# Reading a nanobody–glutaredoxin interface, one substitution at a time

The starting design is a 117-residue nanobody that sits against a bacterial glutaredoxin, using all three CDR loops and part of its framework to cover a patch of loop and helix.

Target sequence: MSSVIVYTGILCGFCDRAKGLLKEKNIKFKEINIFEQPEKKDEMINLSGGRMTVPQIFIGNKHIGGWDDLYKLNNEGHLENILKSEGIE

Starting nanobody: QLQLVESGGGLVQAGGSMRLSCAASGSISHYLMGWHRQAPGKQRELVAAIAGERLIYDDSVKGRFTISRDNTKNTVYLQMNSLKVEDTAVYYCARIDNRGGIFPFYWGQGTQVTVSS

Computed backbone of the complex, before any changes:
């Protein structure tokens, strides 16, 4: 089953914005906090092709990027098309 | 190079108390400082963290553990009360630099805490 995953940290304003946008659009997501589970930082880096920063957002198998990438997709009206293409909602 | 040295671990009976200390070789006042622990066969996981006046605790230790720091001594403390056998682990002090969302961890060598029944 495809899902939305957000890698986060603590005291992370961009993580809060990413989660806030997803919540406003009623998009369910799983949060993985790399501060709470340090080994998940390596997982994030591997899956994102080398990105070392939080947040990192994944929609199904597609790596969206960080907050700026999610914000841009939403503002351009592409977010819902990506959700459909990845089998979400 | 930053050095973090944990102390205060040892053997304690269930229900007892213990205080861990972490002495840093440099300033900690502008950093997120934390305690993580690793039980046998498990991954290292958060216990408590402090950043400025913000305190964060894992749910399993809320009400029993207290993190604090003394910036003038570059030292972080973990007061552990009402200890349980499940608290047995190696406890690691960490400095976490959250600049630009990278979260590099700088770890101490750890101190063993063993809680006997």
């Amino acid at each position: 089953m495809s899902s939305v995953i957000v890698y986060t940290g603590i005291l992370c304003g961009f993580c809060d914005r990413a989660k806030g946008l997803l919540k406003e659009k009623n998009i369910k997501f799983k949060e993985i906090n790399i501060f709470e589970q340090p080994e998940k930082k390596d997982e994030m880096i591997n899956l994102s092709g080398g990105r070392m920063t939080v947040p990192q957002i994944f929609i199904g198998n597609k790596h969206i990027g960080g907050w700026d990438d999610l914000y841009k997709l939403n503002n351009e009206g592409h977010l819902e098309n990506i959700l459909k293409s990845e089998g979400i909602e | 190079q930053l050095q973090l040295v944990e102390s205060g671990g040892g053997l304690v009976q269930a229900g007892g108390s213990m205080r861990l200390s972490c002495a840093a070789s440099g300033s900690i006042s502008h950093y997120l400082m934390g305690w993580h622990r690793q039980a046998p066969g498990k991954q290292r996981e958060l216990v408590a963290a402090i950043a400025g006046e913000r305190l964060i605790y894992d749910d399993s230790v809320k009400g029993r553990f207290t993190i604090s720091r003394d910036n003038t001594k570059n030292t972080v403390y973990l007061q552990m009360n009402s200890l349980k056998v499940e608290d047995t682990a190696v406890y690691y002090c960490a400095r976490i630099d959250n600049r630009g969302g990278i979260f590099p961890f700088y770890w101490g060598q750890g101190t063993q805490v063993t809680v006997s029944s």

Every binding verdict here, like every structure, comes from computation rather than measurement. Residues are numbered sequentially along each chain, without an antibody numbering scheme.

The binder's Leu32, Leu46, Ala49, Ile96 and Phe105 gather around the target's Phe35. From CDR3, Phe103 reaches target Gly9, Ile10, Ile34 and Val54, while the framework's His36 and Trp107 rest on target Pro38. Each round makes one substitution in the parent, meaning the best design so far.

## Round 1: p.Ala51Val

What happens to binding if we go with p.Ala51Val? It is predicted to improve. In CDR2, Ala51 only grazes the target's Leu11, whereas valine packs against both Ile10 and Leu11. Its extra methyl groups probably close a gap beside this hydrophobic pair. Binder Arg44 also gains a backbone hydrogen bond to target Glu39, and this variant becomes the parent.

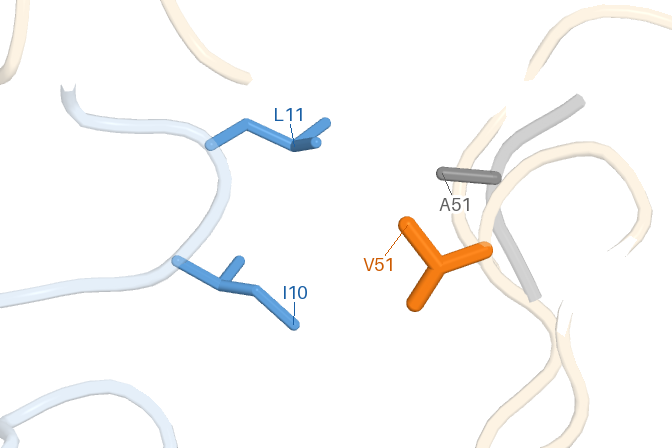
A close-up of p.Ala51Val, with the old side chain in gray, the new one in orange, and target Ile10 and Leu11 in blue. Dashes in these pictures mark polar contacts in a single prediction; the discussion ignores those that don't recur across predictions.

## Round 2: p.Phe105Ile

What's the binding verdict on p.Phe105Ile? Unfavorable, with much weaker binding predicted. In CDR3, Phe105 lies against the target's Phe35 and Pro38, but with isoleucine the complex cannot be placed reliably. A smaller, branched side chain may be a poor stand-in for the flat ring. The parent stays.

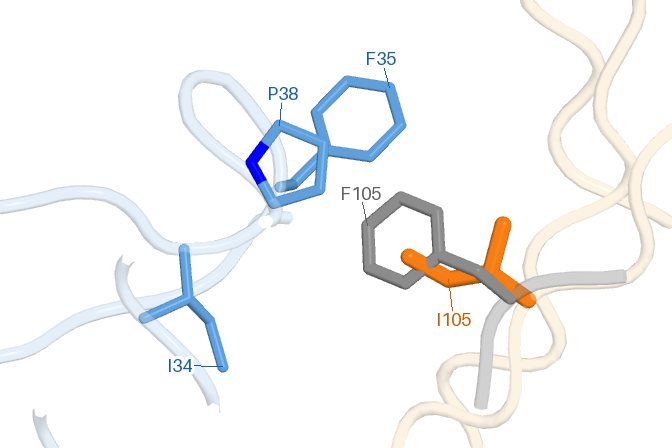
The p.Phe105Ile substitution beside target Ile34, Phe35 and Pro38.

## Round 3: p.Phe103Pro

Is it true that p.Phe103Pro would impair recognition of the target? True, and severely, according to the prediction. Phe103 touches four target residues and makes a backbone hydrogen bond to target Lys41, while the proline variant has no dependable pose. Proline removes the ring and constrains the backbone, and either could upset CDR3. Phe103 is kept.

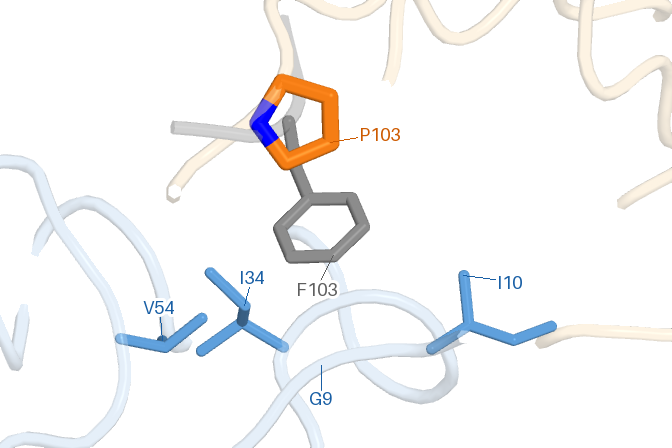
Target Gly9, Ile10, Ile34 and Val54 around p.Phe103Pro.

## Round 4: p.Phe105Leu

Does p.Phe105Leu leave binding intact? No, predicted binding falls sharply. The parent's packing on target Phe35 and Pro38 gives way to an uncertain arrangement. Leucine is as greasy as phenylalanine, which suggests that hydrophobicity alone is not enough here. The parent is unchanged.

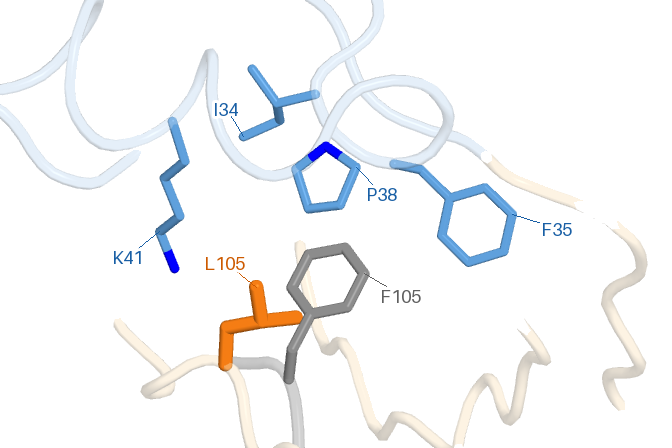
A view of p.Phe105Leu with target Ile34, Phe35, Pro38 and Lys41.

## Round 5: p.Ala49Ser

Does p.Ala49Ser make this a better or a worse binder? A worse one, as modelled. Ala49 in CDR2 touches the target's Phe35, and the serine variant yields no trustworthy pose. A hydroxyl may be costly to bury against that nonpolar ring, and alanine stays.

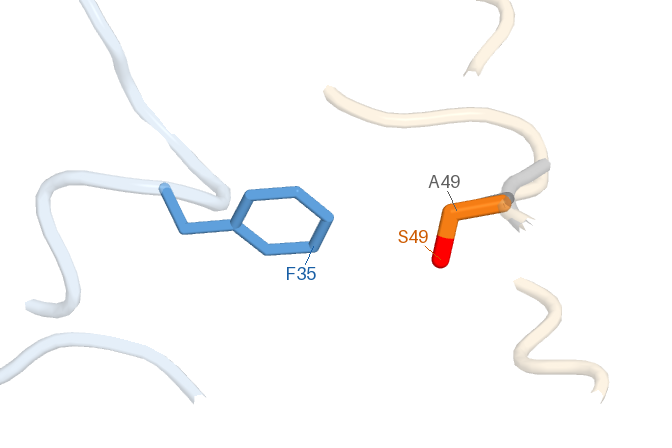
The p.Ala49Ser substitution next to target Phe35.

## Round 6: p.Gly101Arg

Is binding up, down or flat after p.Gly101Arg? Down, in the prediction. Gly101 in CDR3 makes a backbone-to-backbone hydrogen bond with target Val54. Arginine trades this for packing on target Thr53. Binder Phe103 also loses target Ile34, though binder Leu32 picks up target Ile10. Glycine probably lets the two backbones approach closely, and the parent retains it.

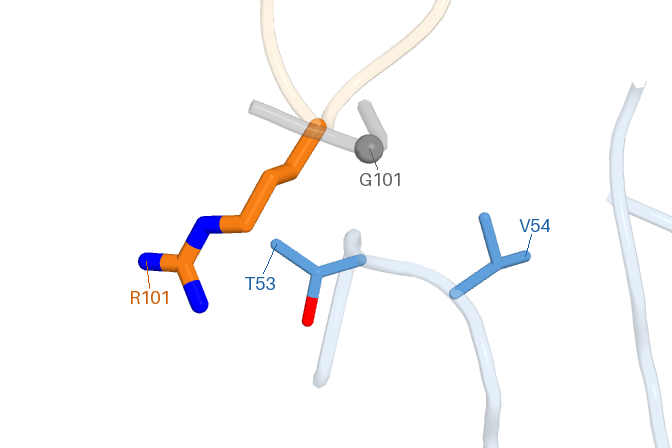
Target Thr53 and Val54 alongside p.Gly101Arg.

## Round 7: p.Ile102Gln

What happens to binding with p.Ile102Gln? Very little, as the prediction is roughly unchanged. Both side chains at this CDR3 position lie against the target's Met52 and Thr53. The backbone hydrogen bond to target Lys41 shifts from binder Phe103 to Gln102, apparently an even trade. The substitution is not carried forward.

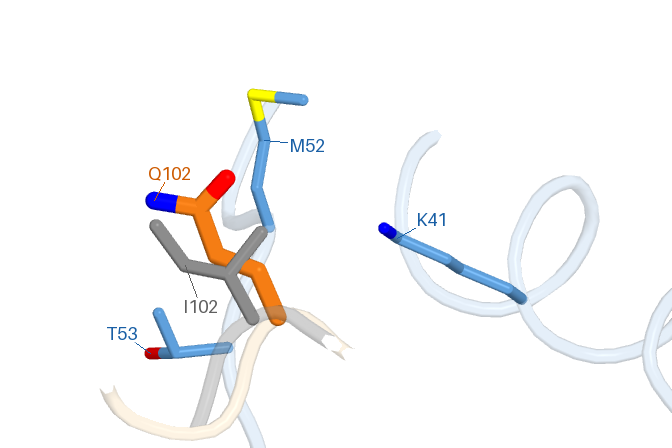
A close-up of p.Ile102Gln with target Lys41, Met52 and Thr53.

## Round 8: p.Ile102Thr

What's the verdict on p.Ile102Thr? Indifferent, with no real change in computed binding. Threonine keeps contact with target Met52, loses Thr53, and takes over the backbone hydrogen bond to Lys41 from binder Phe103. The position seems to tolerate a smaller, more polar residue, but the parent keeps Ile102.

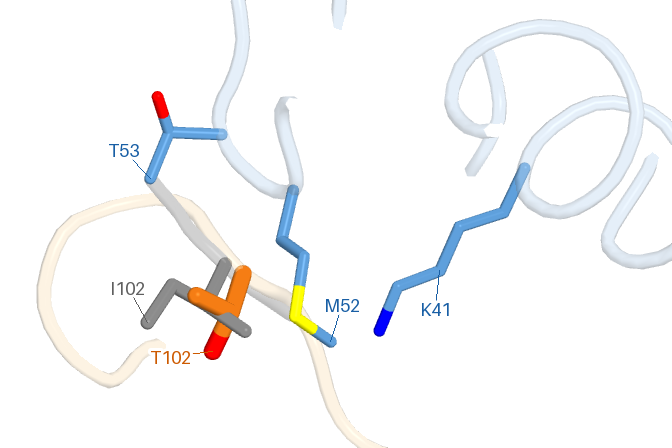
The p.Ile102Thr substitution near target Lys41, Met52 and Thr53.

## Round 9: p.Pro104Asp

Would p.Pro104Asp impair recognition of the target? No, recognition is predicted to improve. Pro104 in CDR3 hardly reaches the target's Lys41, but aspartate forms a salt bridge with it. Neighboring Phe103 also gains contact with target Phe35. Pairing opposite charges is the likely benefit, and Asp104 joins Val51 in the new parent.

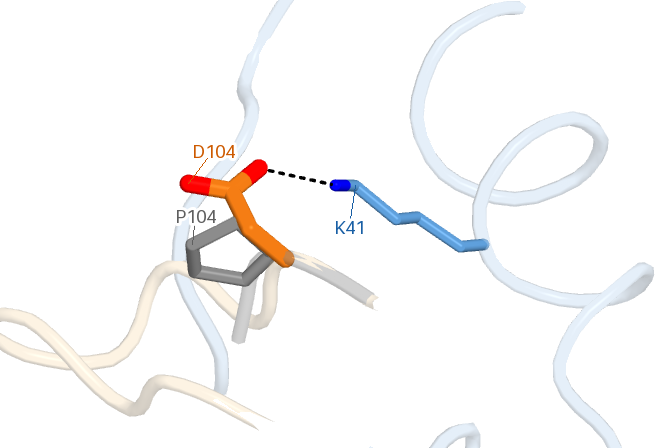
Target Lys41 beside p.Pro104Asp.

## Round 10: p.Phe105Ile

With Asp104 in place, does p.Phe105Ile leave binding intact? No, binding is expected to suffer badly. This time there is a pose to inspect: isoleucine keeps target Pro38 but loses Phe35, and binder Phe103 loses target Ile34 and Phe35. The Phe105 ring may therefore help seat Phe103 as well as making its own contacts. The parent stands.

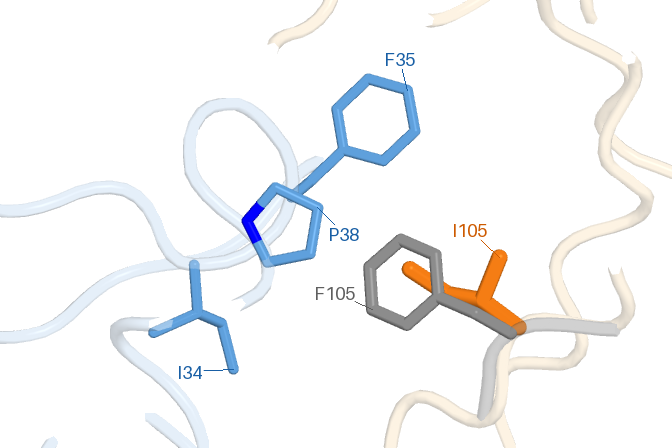
A view of p.Phe105Ile with target Ile34, Phe35 and Pro38.

## Round 11: p.Phe103Tyr

Is the binder better or worse with p.Phe103Tyr? It is predicted to be worse. Tyrosine keeps target Gly9, Ile34 and Phe35 and adds a hydrogen bond to the Ile10 backbone, but no longer packs against Ile10 or Val54. Binder Arg44 also loses its hydrogen bond to target Glu39. The new polar contact seems not to repay these losses, and Phe103 remains.

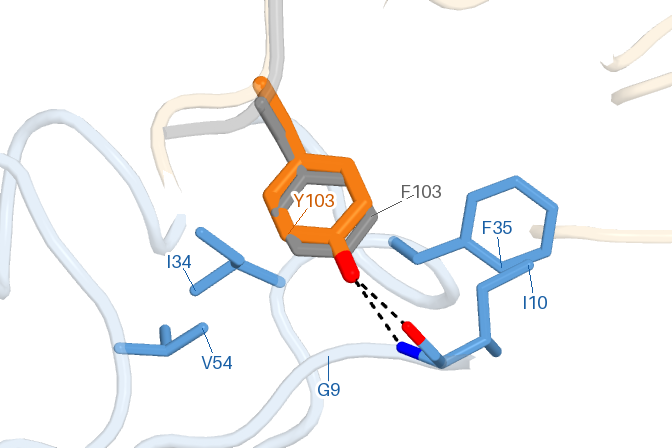
Target Gly9, Ile10, Ile34, Phe35 and Val54 around p.Phe103Tyr.

## Round 12: p.Phe105Glu

Up, down or flat: where does p.Phe105Glu take predicted binding? Far down. No convincing pose emerges to replace the parent's packing on target Phe35 and Pro38. Glutamate both removes the ring and brings a charge to a nonpolar surface, presumably a double penalty. The variant is dropped.

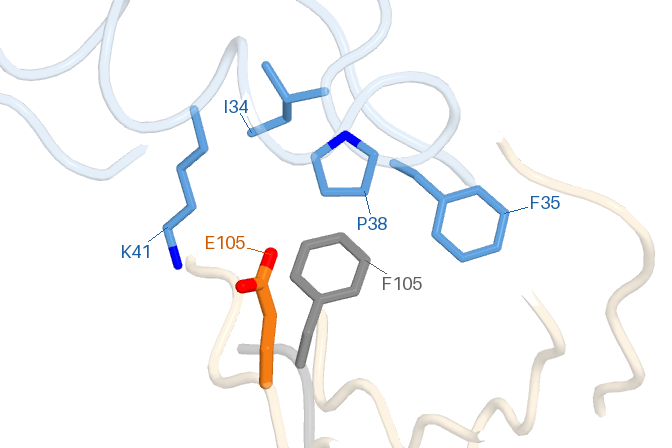
The p.Phe105Glu substitution with target Ile34, Phe35, Pro38 and Lys41.

## Round 13: p.Glu53Gly

What does p.Glu53Gly do to binding? Nothing much, by the prediction. Neither residue at this CDR2 position makes a lasting contact with the target. Elsewhere, binder Leu32 swaps target Phe35 for Leu11, and binder Val51 picks up target Ile10, with no evident net effect. The parent keeps Glu53.

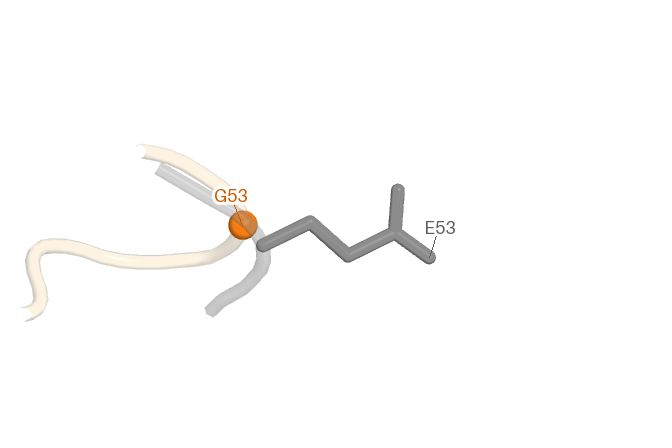
A close-up of p.Glu53Gly, with no target residue near enough to draw.

## Round 14: p.Asn98Ile

What's the binding verdict on p.Asn98Ile? Favorable, with much stronger binding predicted. In the parent's CDR3, Asn98 hydrogen-bonds to the backbone of target Ile10. Isoleucine instead nestles against Ile10 and Leu11, while binder Val51 loses target Leu11 and binder Ile56 loses target Ile10. Covering this hydrophobic pair from CDR3 appears to outweigh everything given up. This variant becomes the parent.

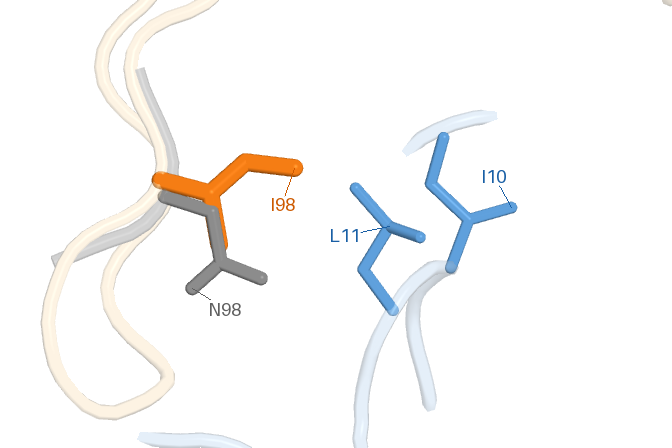
Target Ile10 and Leu11 next to p.Asn98Ile.

## Round 15: p.Ile102Leu

Is it true that p.Ile102Leu would impair recognition? No, modelled recognition holds steady. Leucine keeps target Met52 and lets go of Thr53. Binder Arg44 gains a salt bridge with target Glu39, while binder Leu32 loses target Ile10. Position 102 again looks permissive, and the parent is unchanged.

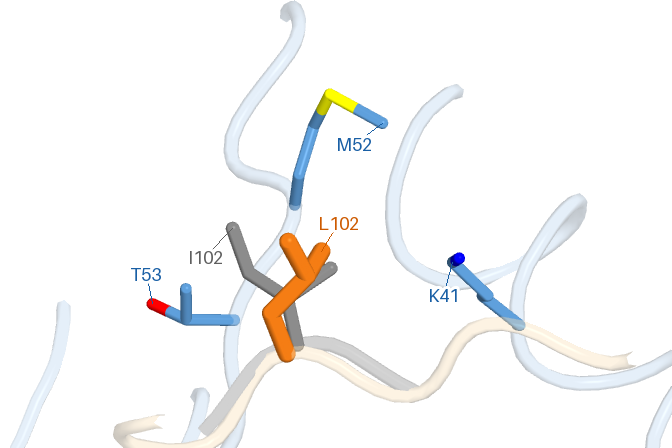
A view of p.Ile102Leu with target Lys41, Met52 and Thr53.

## Round 16: p.Phe105Tyr

Does p.Phe105Tyr leave binding intact? No, predicted binding is far weaker. Tyrosine retains target Pro38 and hydrogen-bonds to the Ile34 backbone, but loses the packing on Phe35. A new salt bridge from binder Arg44 to target Glu39 does not rescue it. Accommodating the hydroxyl may pull the ring out of place, and Phe105 stays.

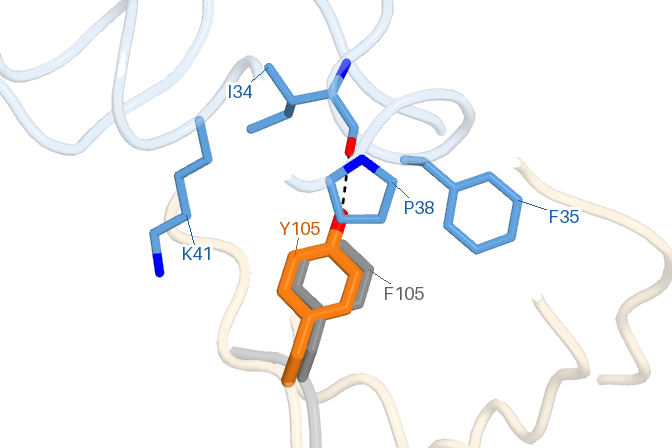
The p.Phe105Tyr substitution beside target Ile34, Phe35, Pro38 and Lys41.

## The resulting design

The best design overall comes from round 14 and carries p.Ala51Val, p.Asn98Ile and p.Pro104Asp. It is predicted to bind far better than the start, and its interface is modelled with confidence.

Final nanobody: QLQLVESGGGLVQAGGSMRLSCAASGSISHYLMGWHRQAPGKQRELVAAIVGERLIYDDSVKGRFTISRDNTKNTVYLQMNSLKVEDTAVYYCARIDIRGGIFDFYWGQGTQVTVSS

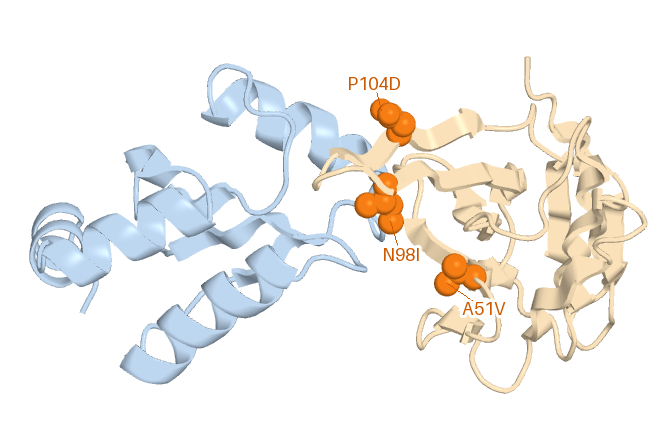
The whole final complex, with the target in pale blue, the binder in pale orange, and side chains that differ from the start as orange spheres.

## What this target wants from a binder

The predictions favor a hydrophobic interface built on two binder phenylalanines: Phe105 against target Phe35 and Pro38, and Phe103 across target Gly9, Ile10, Ile34, Phe35 and Val54. Every replacement tried at either position weakens predicted binding, even tyrosine with its added hydrogen bond.

Around that core, they favor branched nonpolar side chains at binder positions 98 and 51, near target Ile10 and Leu11, although Val51 is no longer among the final design's direct contacts. They also favor aspartate at binder position 104, opposite target Lys41. Binder position 102 accepts glutamine, threonine or leucine, and position 53 accepts glycine.

In the tight spots, the predictions favor keeping the binder's small Ala49 and Gly101. They argue against putting polar groups on the target's Phe35 ring, crowding the backbone contact with target Val54, or giving up nonpolar packing for one more hydrogen bond.